# Residue replacements in a minibinder for a phage tail protein

The target is a phage tail protein from Robiginitomaculum sp., possibly a single domain of it.

Target sequence: MDTHTAEFATPFDSYVCLGDSISVDIGDYTITARISHDDIAERPDQRQDGFWPSLYPQDAGFIGAGNGWRDRFDKEQALAQSIMDAWLNDEWYYCGIILSARIGETSLTDHAASLWGVEANLPKSDNSYLLEVANDLLGEALKQAEIERARLCKLVCESVA

Starting binder sequence: MLLLLLFGGMSLFELNKALFEIFVDVMEELQDFEDEVEKSGDADEEVEFLEEIQEELMERFFDFMKKLFPKDDKYKYKNKNGRLAYIRR

A model of the two together, with the target as the first chain:
Amino acid sequence: MDTHTAEFATPFDSYVCLGDSISVDIGDYTITARISHDDIAERPDQRQDGFWPSLYPQDAGFIGAGNGWRDRFDKEQALAQSIMDAWLNDEWYYCGIILSARIGETSLTDHAASLWGVEANLPKSDNSYLLEVANDLLGEALKQAEIERARLCKLVCESVA
Amino acid sequence: MLLLLLFGGMSLFELNKALFEIFVDVMEELQDFEDEVEKSGDADEEVEFLEEIQEELMERFFDFMKKLFPKDDKYKYKNKNGRLAYIRR
Repeated sequence: MDTHTAEFATPFDSYVCLGDSISVDIGDYTITARISHDDIAERPDQRQDGFWPSLYPQDAGFIGAGNGWRDRFDKEQALAQSIMDAWLNDEWYYCGIILSARIGETSLTDHAASLWGVEANLPKSDNSYLLEVANDLLGEALKQAEIERARLCKLVCESVA
Repeated sequence: MLLLLLFGGMSLFELNKALFEIFVDVMEELQDFEDEVEKSGDADEEVEFLEEIQEELMERFFDFMKKLFPKDDKYKYKNKNGRLAYIRR
């Protein structure tokens, strides 16, 4: 199986609901990425994780060093507040993207790979990053599908022997 | 932790805002003072010293904020929005 060029051909919609999915056929496998509810993610007002104003350069809310501290802080704080307000209005949610694998109609695994704490429907987002997440998980999902296929084949062979 | 007790249970987002408001006010005052000193002319050593103070203050504030908001190891992946995400099996 060739996993280095595999990717989902169809993106998620620009507005997603729980249970929405995309699929791709790779060799004998069908891999499905599904939007699931994240029941563990902490509220966005209870953890520092990147959209609040920050001095960590890797954070989306990074306000940088140098002159103009007030303007950069005010801008990032206003953006962060608008995201927080949208949360309070139920406009966006945290999801998990779970990849499952099957051969034909036979499920190999319902949880081959996943990523959680992913924002779905962020204000002014087209959700294009959900496809990026699914594609990033695809290699791991294929590896887990191969592992499960081998396990099932071994069980069948040992039963006949 | 002690700061959360002092602020009467503010959300961490609100605490972050309050601390950055103080930091930004201080940095702006220092920049304004540096601008006044530079405008007086022939003050290169004084301007350099003020810039060193600003750099040290920023470093100390950064270290303080890191202690207050340590990174959580389970959030190892970064999504497109700059937010950290996590694996669940």

All structures and binding effects described here are inferred by computation, and none has been observed experimentally.

## Helix 2 and the C-terminal segment

Round 1 makes the binder replacement F20M, and predicted affinity rises. In helix 2, phenylalanine lies against target P53, S54, L55, I63 and F73, whereas methionine keeps only P53, L55 and F73. A flexible side chain may fit this largely hydrophobic patch more comfortably, although contacts also change around binder R83 and L84. The F20M design becomes the baseline.

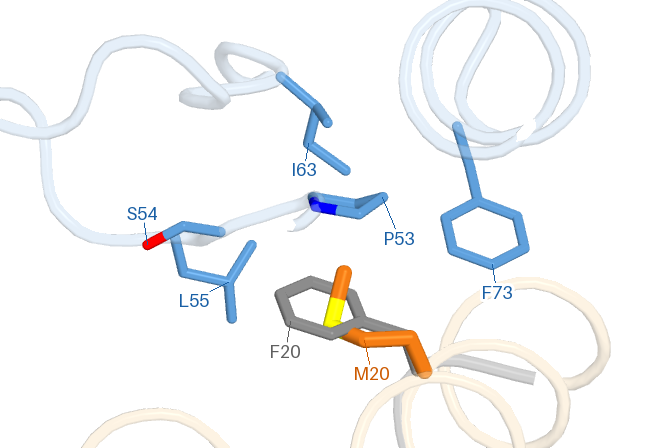
F20M beside target P53, L55, I63 and F73, with the old side chain gray, the new one orange and target residues blue. Only one of the repeated predictions is pictured each time, with dashes for its possible hydrogen bonds; some don't hold up in repeat predictions, and the text doesn't count them.

In round 2, the loop replacements F69E/I87F score level with the baseline. Glutamate gives up the contact with target W52 and only grazes Q48, while F87 rests on target L115, which isoleucine hardly reaches. The effects may cancel, or both may be small. Like every variant that fails to rank higher, this one is set aside.

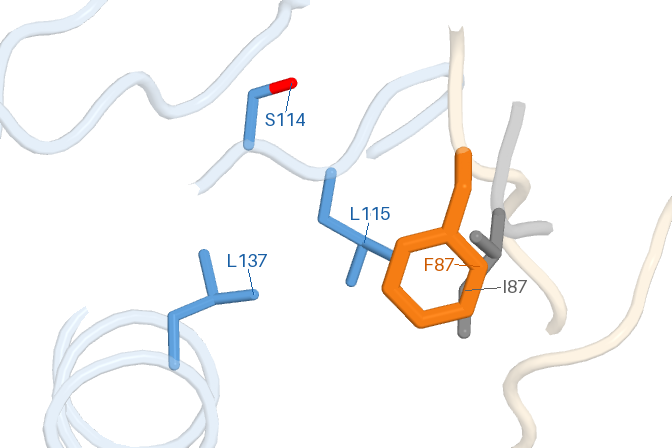
I87F with target S114, L115 and L137.

Round 3 tests F13E/Y86F, which ranks far lower and yields no reliable binding pose. In the baseline, F13 of helix 2 sits among target D45, W52, A80, Q81 and M84, and Y86 of strand 2 hydrogen-bonds to target D38. A carboxylate in a partly nonpolar site next to D45 is plausibly costly, but the lost tyrosine hydroxyl may also contribute.

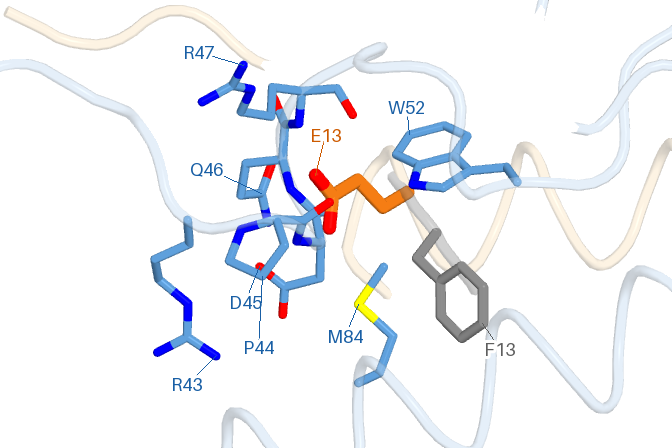
F13E, overlaid on the baseline pose, with target D45, W52 and M84.

F23H/D72R, in round 4, underperforms in silico. Histidine in helix 2 retains target L55 but loses W69, while the loop arginine turns a like-charge encounter with target E42 into a salt bridge. Reduced hydrophobic packing may outweigh the better charge match, though neither replacement is tested alone.

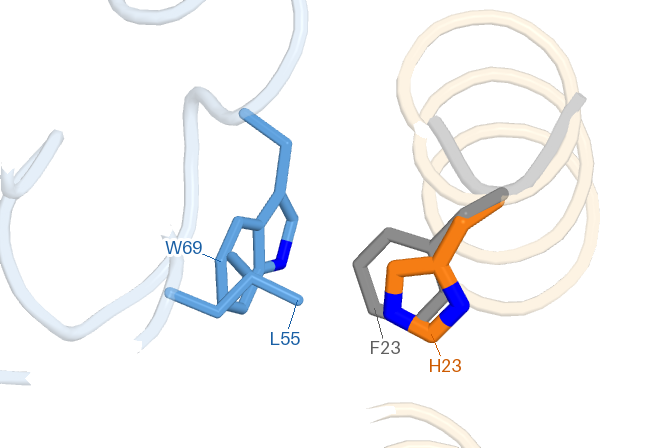
F23H with target L55 and W69.

Round 5 introduces L6V/E21A and leaves predicted affinity essentially unchanged. Position 6, in helix 1, has no persistent target contact in either form. Alanine in helix 2 still touches target F73, shedding both the salt bridge to R70 and the like-charge proximity to D74, changes that may offset each other.

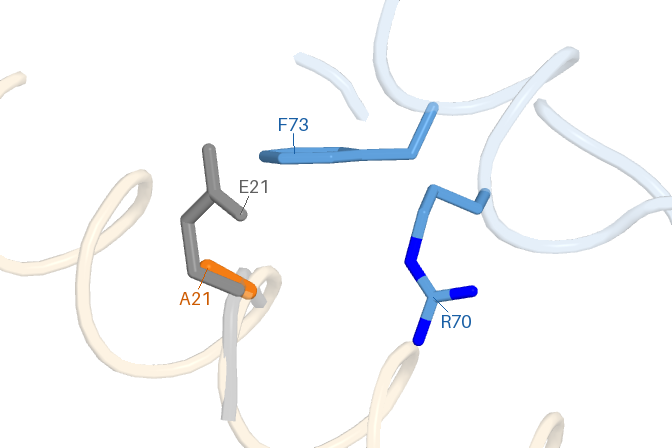
E21A with target R70 and F73.

## The start of helix 2

Round 6 makes N16Q, which is predicted to impair binding severely. Glutamine still meets target W52 but lacks asparagine's hydrogen bond to the P53 backbone. Binder L12 and F13 also lose their backbone hydrogen bonds to target D45. A single extra methylene thus appears enough to unseat this end of the helix.

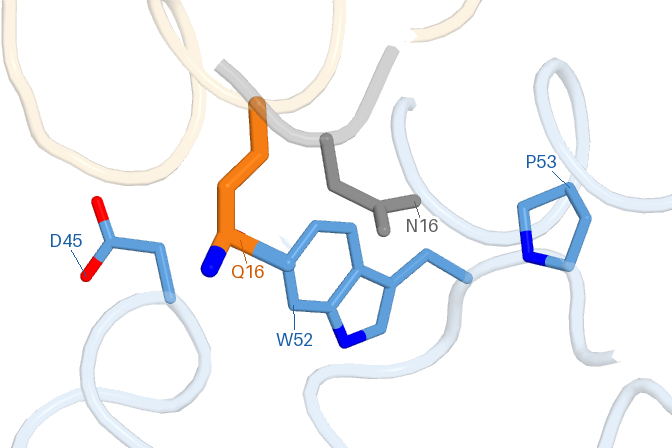
N16Q with target D45, W52 and P53.

With S11T in round 7, the ranking holds steady. Both residues lie against target D45 from the loop before helix 2, so there seems to be room for the added methyl group but little reward.

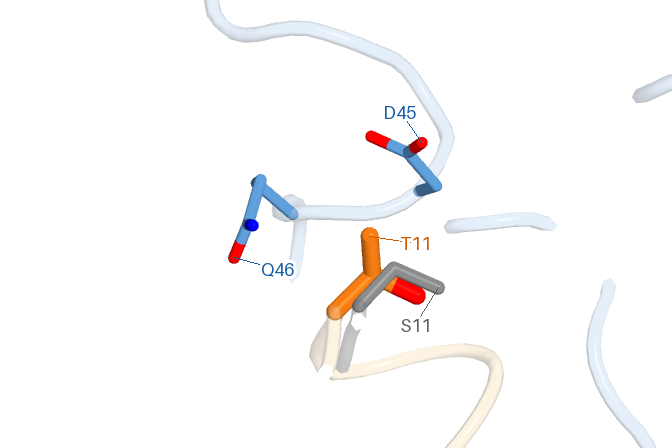
S11T with target D45 and Q46.

Round 8 pairs L12N/R88K and scores on a par with the baseline. N12 preserves the backbone bond to target D45 and the packing on Q46 and W52, and adds hydrogen bonds to Q46. Near the binder's C-terminus, lysine keeps target D39, I40 and W116 but drops the salt bridge to D38. Both sites evidently tolerate replacements that preserve most contacts.

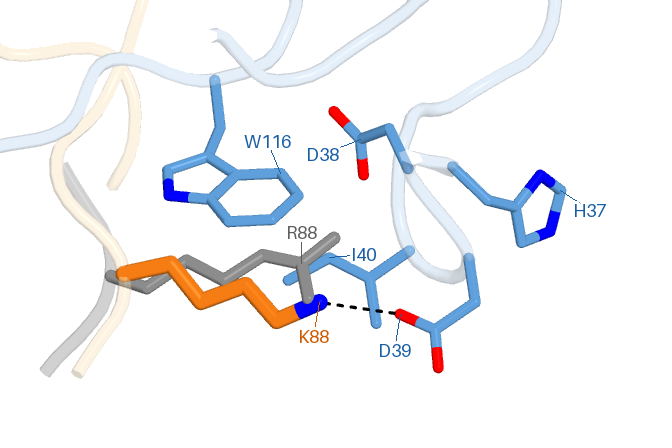
R88K with target D38, D39, I40 and W116.

## Strand 2 and the preceding loop

Predicted affinity falls with Y86L in round 9. Tyrosine hydrogen-bonds to target D38, lies along I40, W116 and G117, and pairs its backbone with W116. Leucine touches R47 instead, and the binder shifts, losing even the bond from its N16 to target P53. Tyrosine therefore seems to help hold the whole pose.

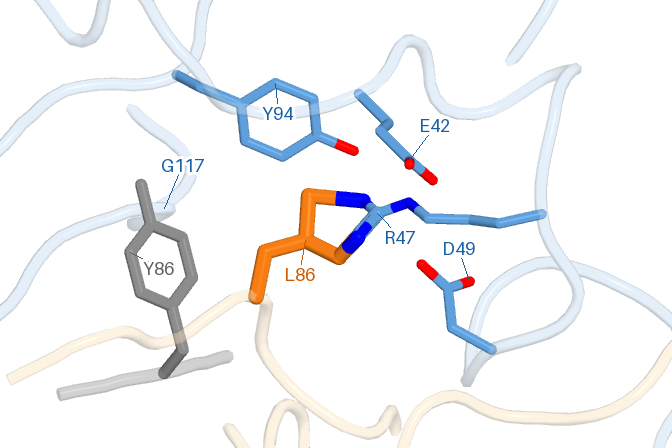
Y86L, with the old binder overlaid on the new pose, near target R47, D49 and G117.

Round 10 tries N81R, with no appreciable change in rank. The loop asparagine only brushes target A60 and Y129, whereas arginine hydrogen-bonds to S128, rests on Y129 and forms a salt bridge with E132. Binder K80 meanwhile loses its packing against target E132, so the new contacts may partly substitute for old ones.

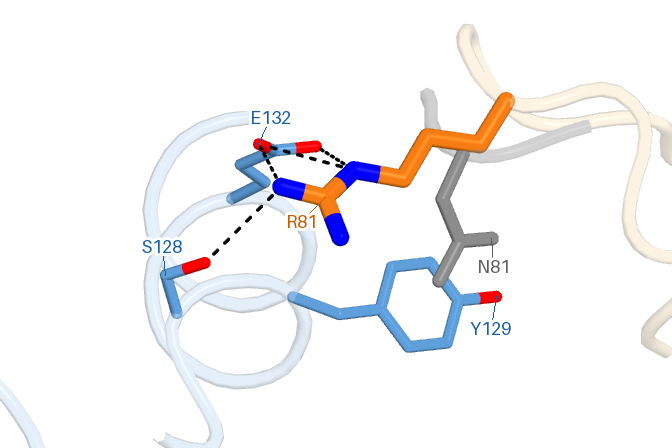
N81R with target S128, Y129 and E132.

N81A, in round 11, likewise matches the baseline in silico. Alanine makes only a glancing contact with target A60. Since small, amide and long cationic side chains fare alike, this position probably contributes little.

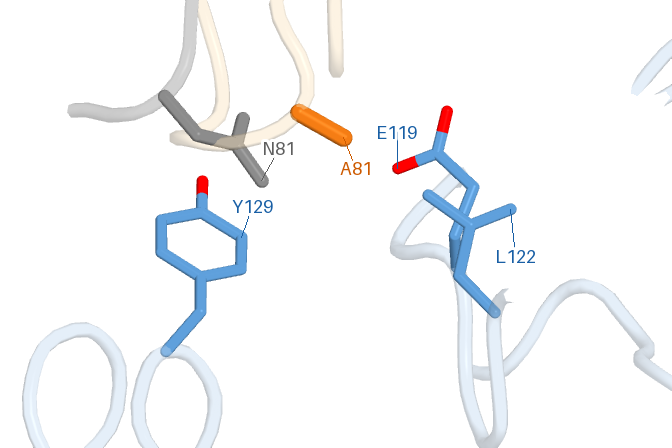
N81A with target E119, L122 and Y129.

## The helical face and its flanking contacts

In round 12, K17M/F62Q has no clear effect on predicted binding. M17 in helix 2 adds target P53 to the existing Q77 contact. Q62 in helix 3 stays against target L55 and Y56 and gains hydrogen bonds there, which may compensate for the missing ring.

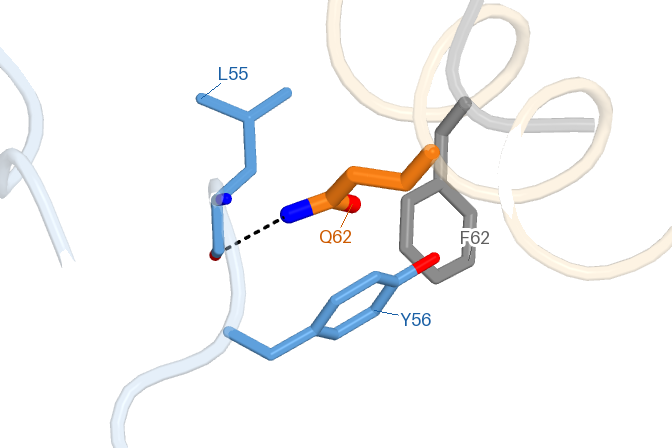
F62Q with target L55 and Y56.

Round 13 replaces a strand 2 residue, R83T, and the ranking stays about where it was. Threonine keeps target F51 and E119, reaches D49 and G50, and hydrogen-bonds to E119. Despite the acidic surroundings, a positive charge appears dispensable here.

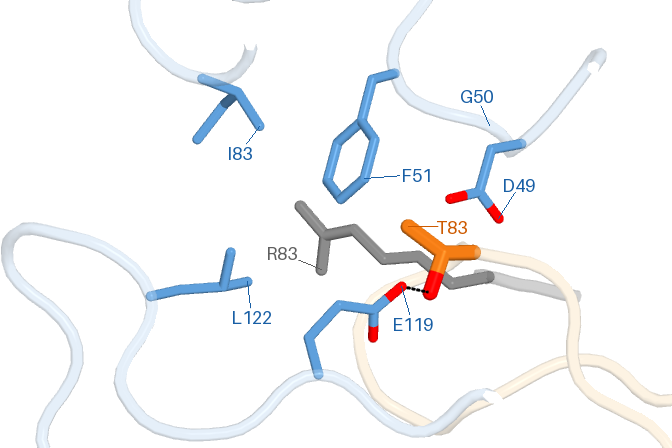
R83T with target D49, G50, F51 and E119.

M20Y/F61W scores far below the baseline in round 14. Y20 touches target I63 and F73 but no longer P53 or L55, and W61 in helix 3 loses L55 without finding a steady partner. The bond from binder N16 to target P53 also disappears. The larger side chains may crowd the L55 region, but their separate effects are unknown.

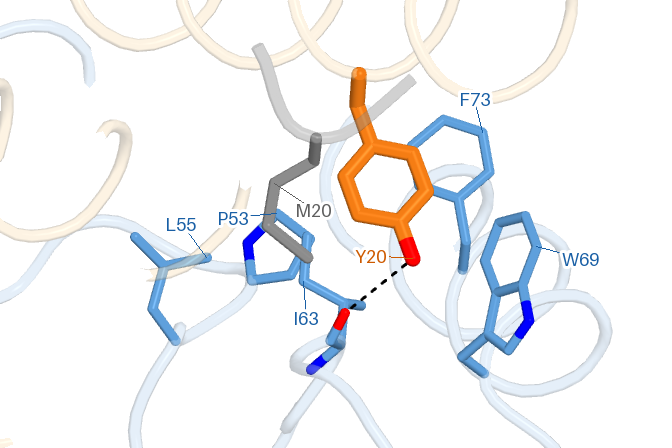
M20Y with target P53, L55, I63 and F73.

Round 15 combines E21L/F69K, and predicted affinity falls sharply. Leucine loses target R70 and F73, while lysine keeps W52 and adds Q48. Binder K71 also loses its salt bridge to target D59. These changes do not readily explain so large a drop, because the variants containing E21A and F69E hold their rank.

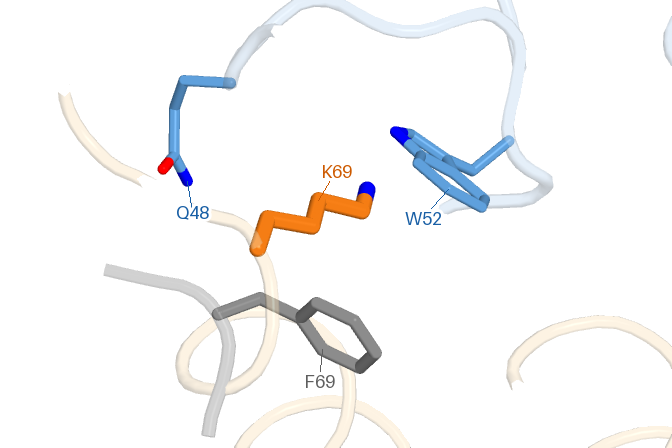
F69K with target Q48 and W52.

In round 16, E56I/R88P ranks alongside the baseline. Position 56 in helix 3 stays clear of the target either way. Proline retains target W116 but gives up I40 and the salt bridges to D38 and D39, suggesting that these terminal charge pairs matter little.

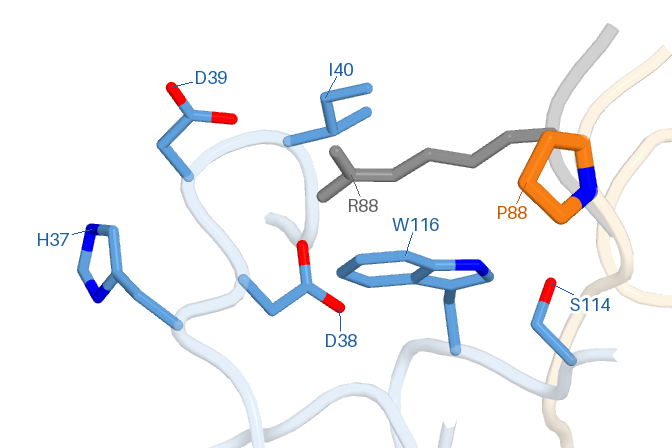
R88P with target D38, D39, I40 and W116.

Round 17 brings L12H/N16I, which underperforms heavily in silico. Histidine keeps the backbone bond to target D45 but loses Q46 and W52. Isoleucine cannot make the side-chain hydrogen bond to target P53 and only skims W52 and I63. The result is consistent with the sensitivity seen for N16Q, although L12H may share responsibility.

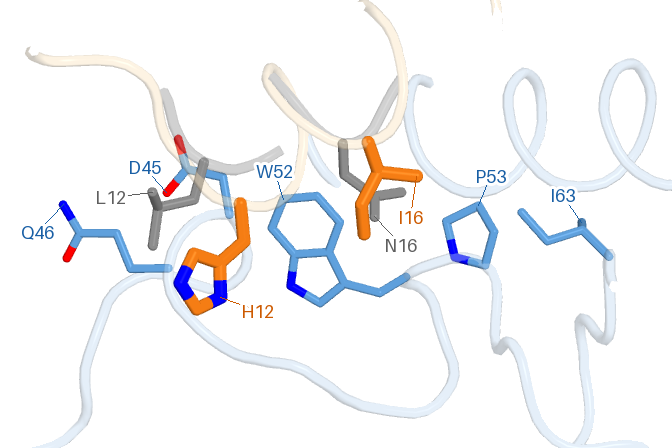
L12H/N16I with target D45, Q46, W52, P53 and I63.

E28D/K80P, in round 18, is predicted to improve binding and becomes the baseline. Aspartate in helix 2 keeps the hydrogen bonds to the backbone of target W69 and R70 but no longer packs against R70. Proline trades a salt bridge with target D136 for contact with V133, keeping E132, and binder N81 gains a hydrogen bond to target E119. A shorter acid or a stiffer loop could each help, and the pair cannot be separated.

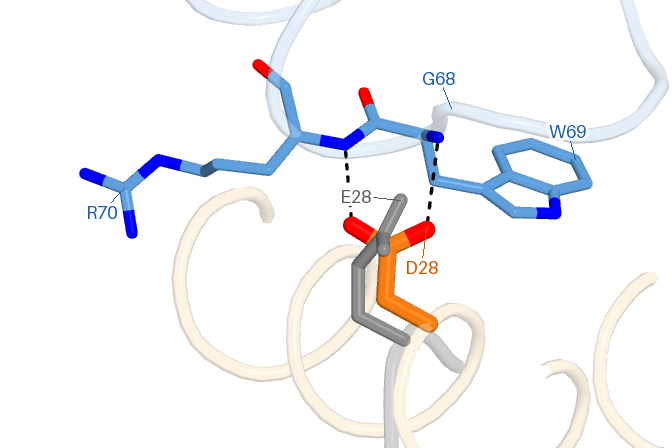
E28D with target G68, W69 and R70.

## The resulting complex

The best design carries F20M/E28D/K80P. It ranks far above the starting binder, and its interface is predicted with confidence.

Final binder sequence: MLLLLLFGGMSLFELNKALMEIFVDVMDELQDFEDEVEKSGDADEEVEFLEEIQEELMERFFDFMKKLFPKDDKYKYKNPNGRLAYIRR

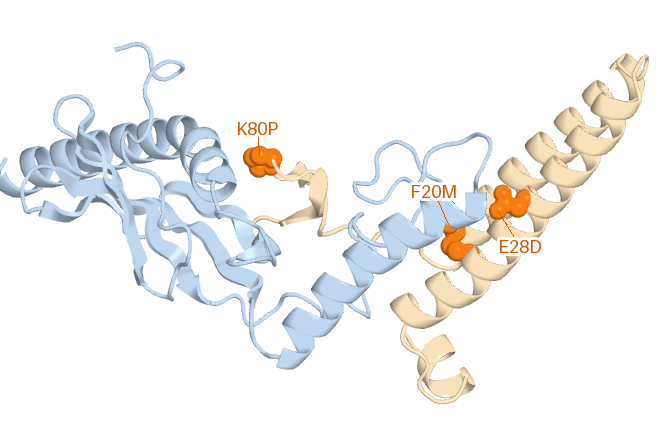
The final complex, with the target pale blue, the binder pale orange and side chains that differ from the start as orange spheres.

## What the target asks of a binder

The predictions favor a closely fitted helix 2 supported by strand 2. The clearest preferences are for asparagine at binder position 16, bonded to the target P53 backbone, methionine over phenylalanine at 20, against target P53, L55 and F73, and tyrosine over leucine at 86, beside target D38 and W116.

Evidence from paired replacements supports keeping hydrophobic rings at binder 13, near target W52 and M84, and at 23 and 61, near target L55. It also favors aspartate at 28 together with proline at 80. The backbone bonds from binder 12 and 13 to target D45 appear worth preserving.

Binder positions 11, 81, 83 and 88 tolerate the replacements tried, and the salt bridges added at 72 and 81 come with no net predicted gain. The models argue against lengthening N16 or making it nonpolar, enlarging the rings around target L55, placing an acid at binder 13, and combining E21L with F69K.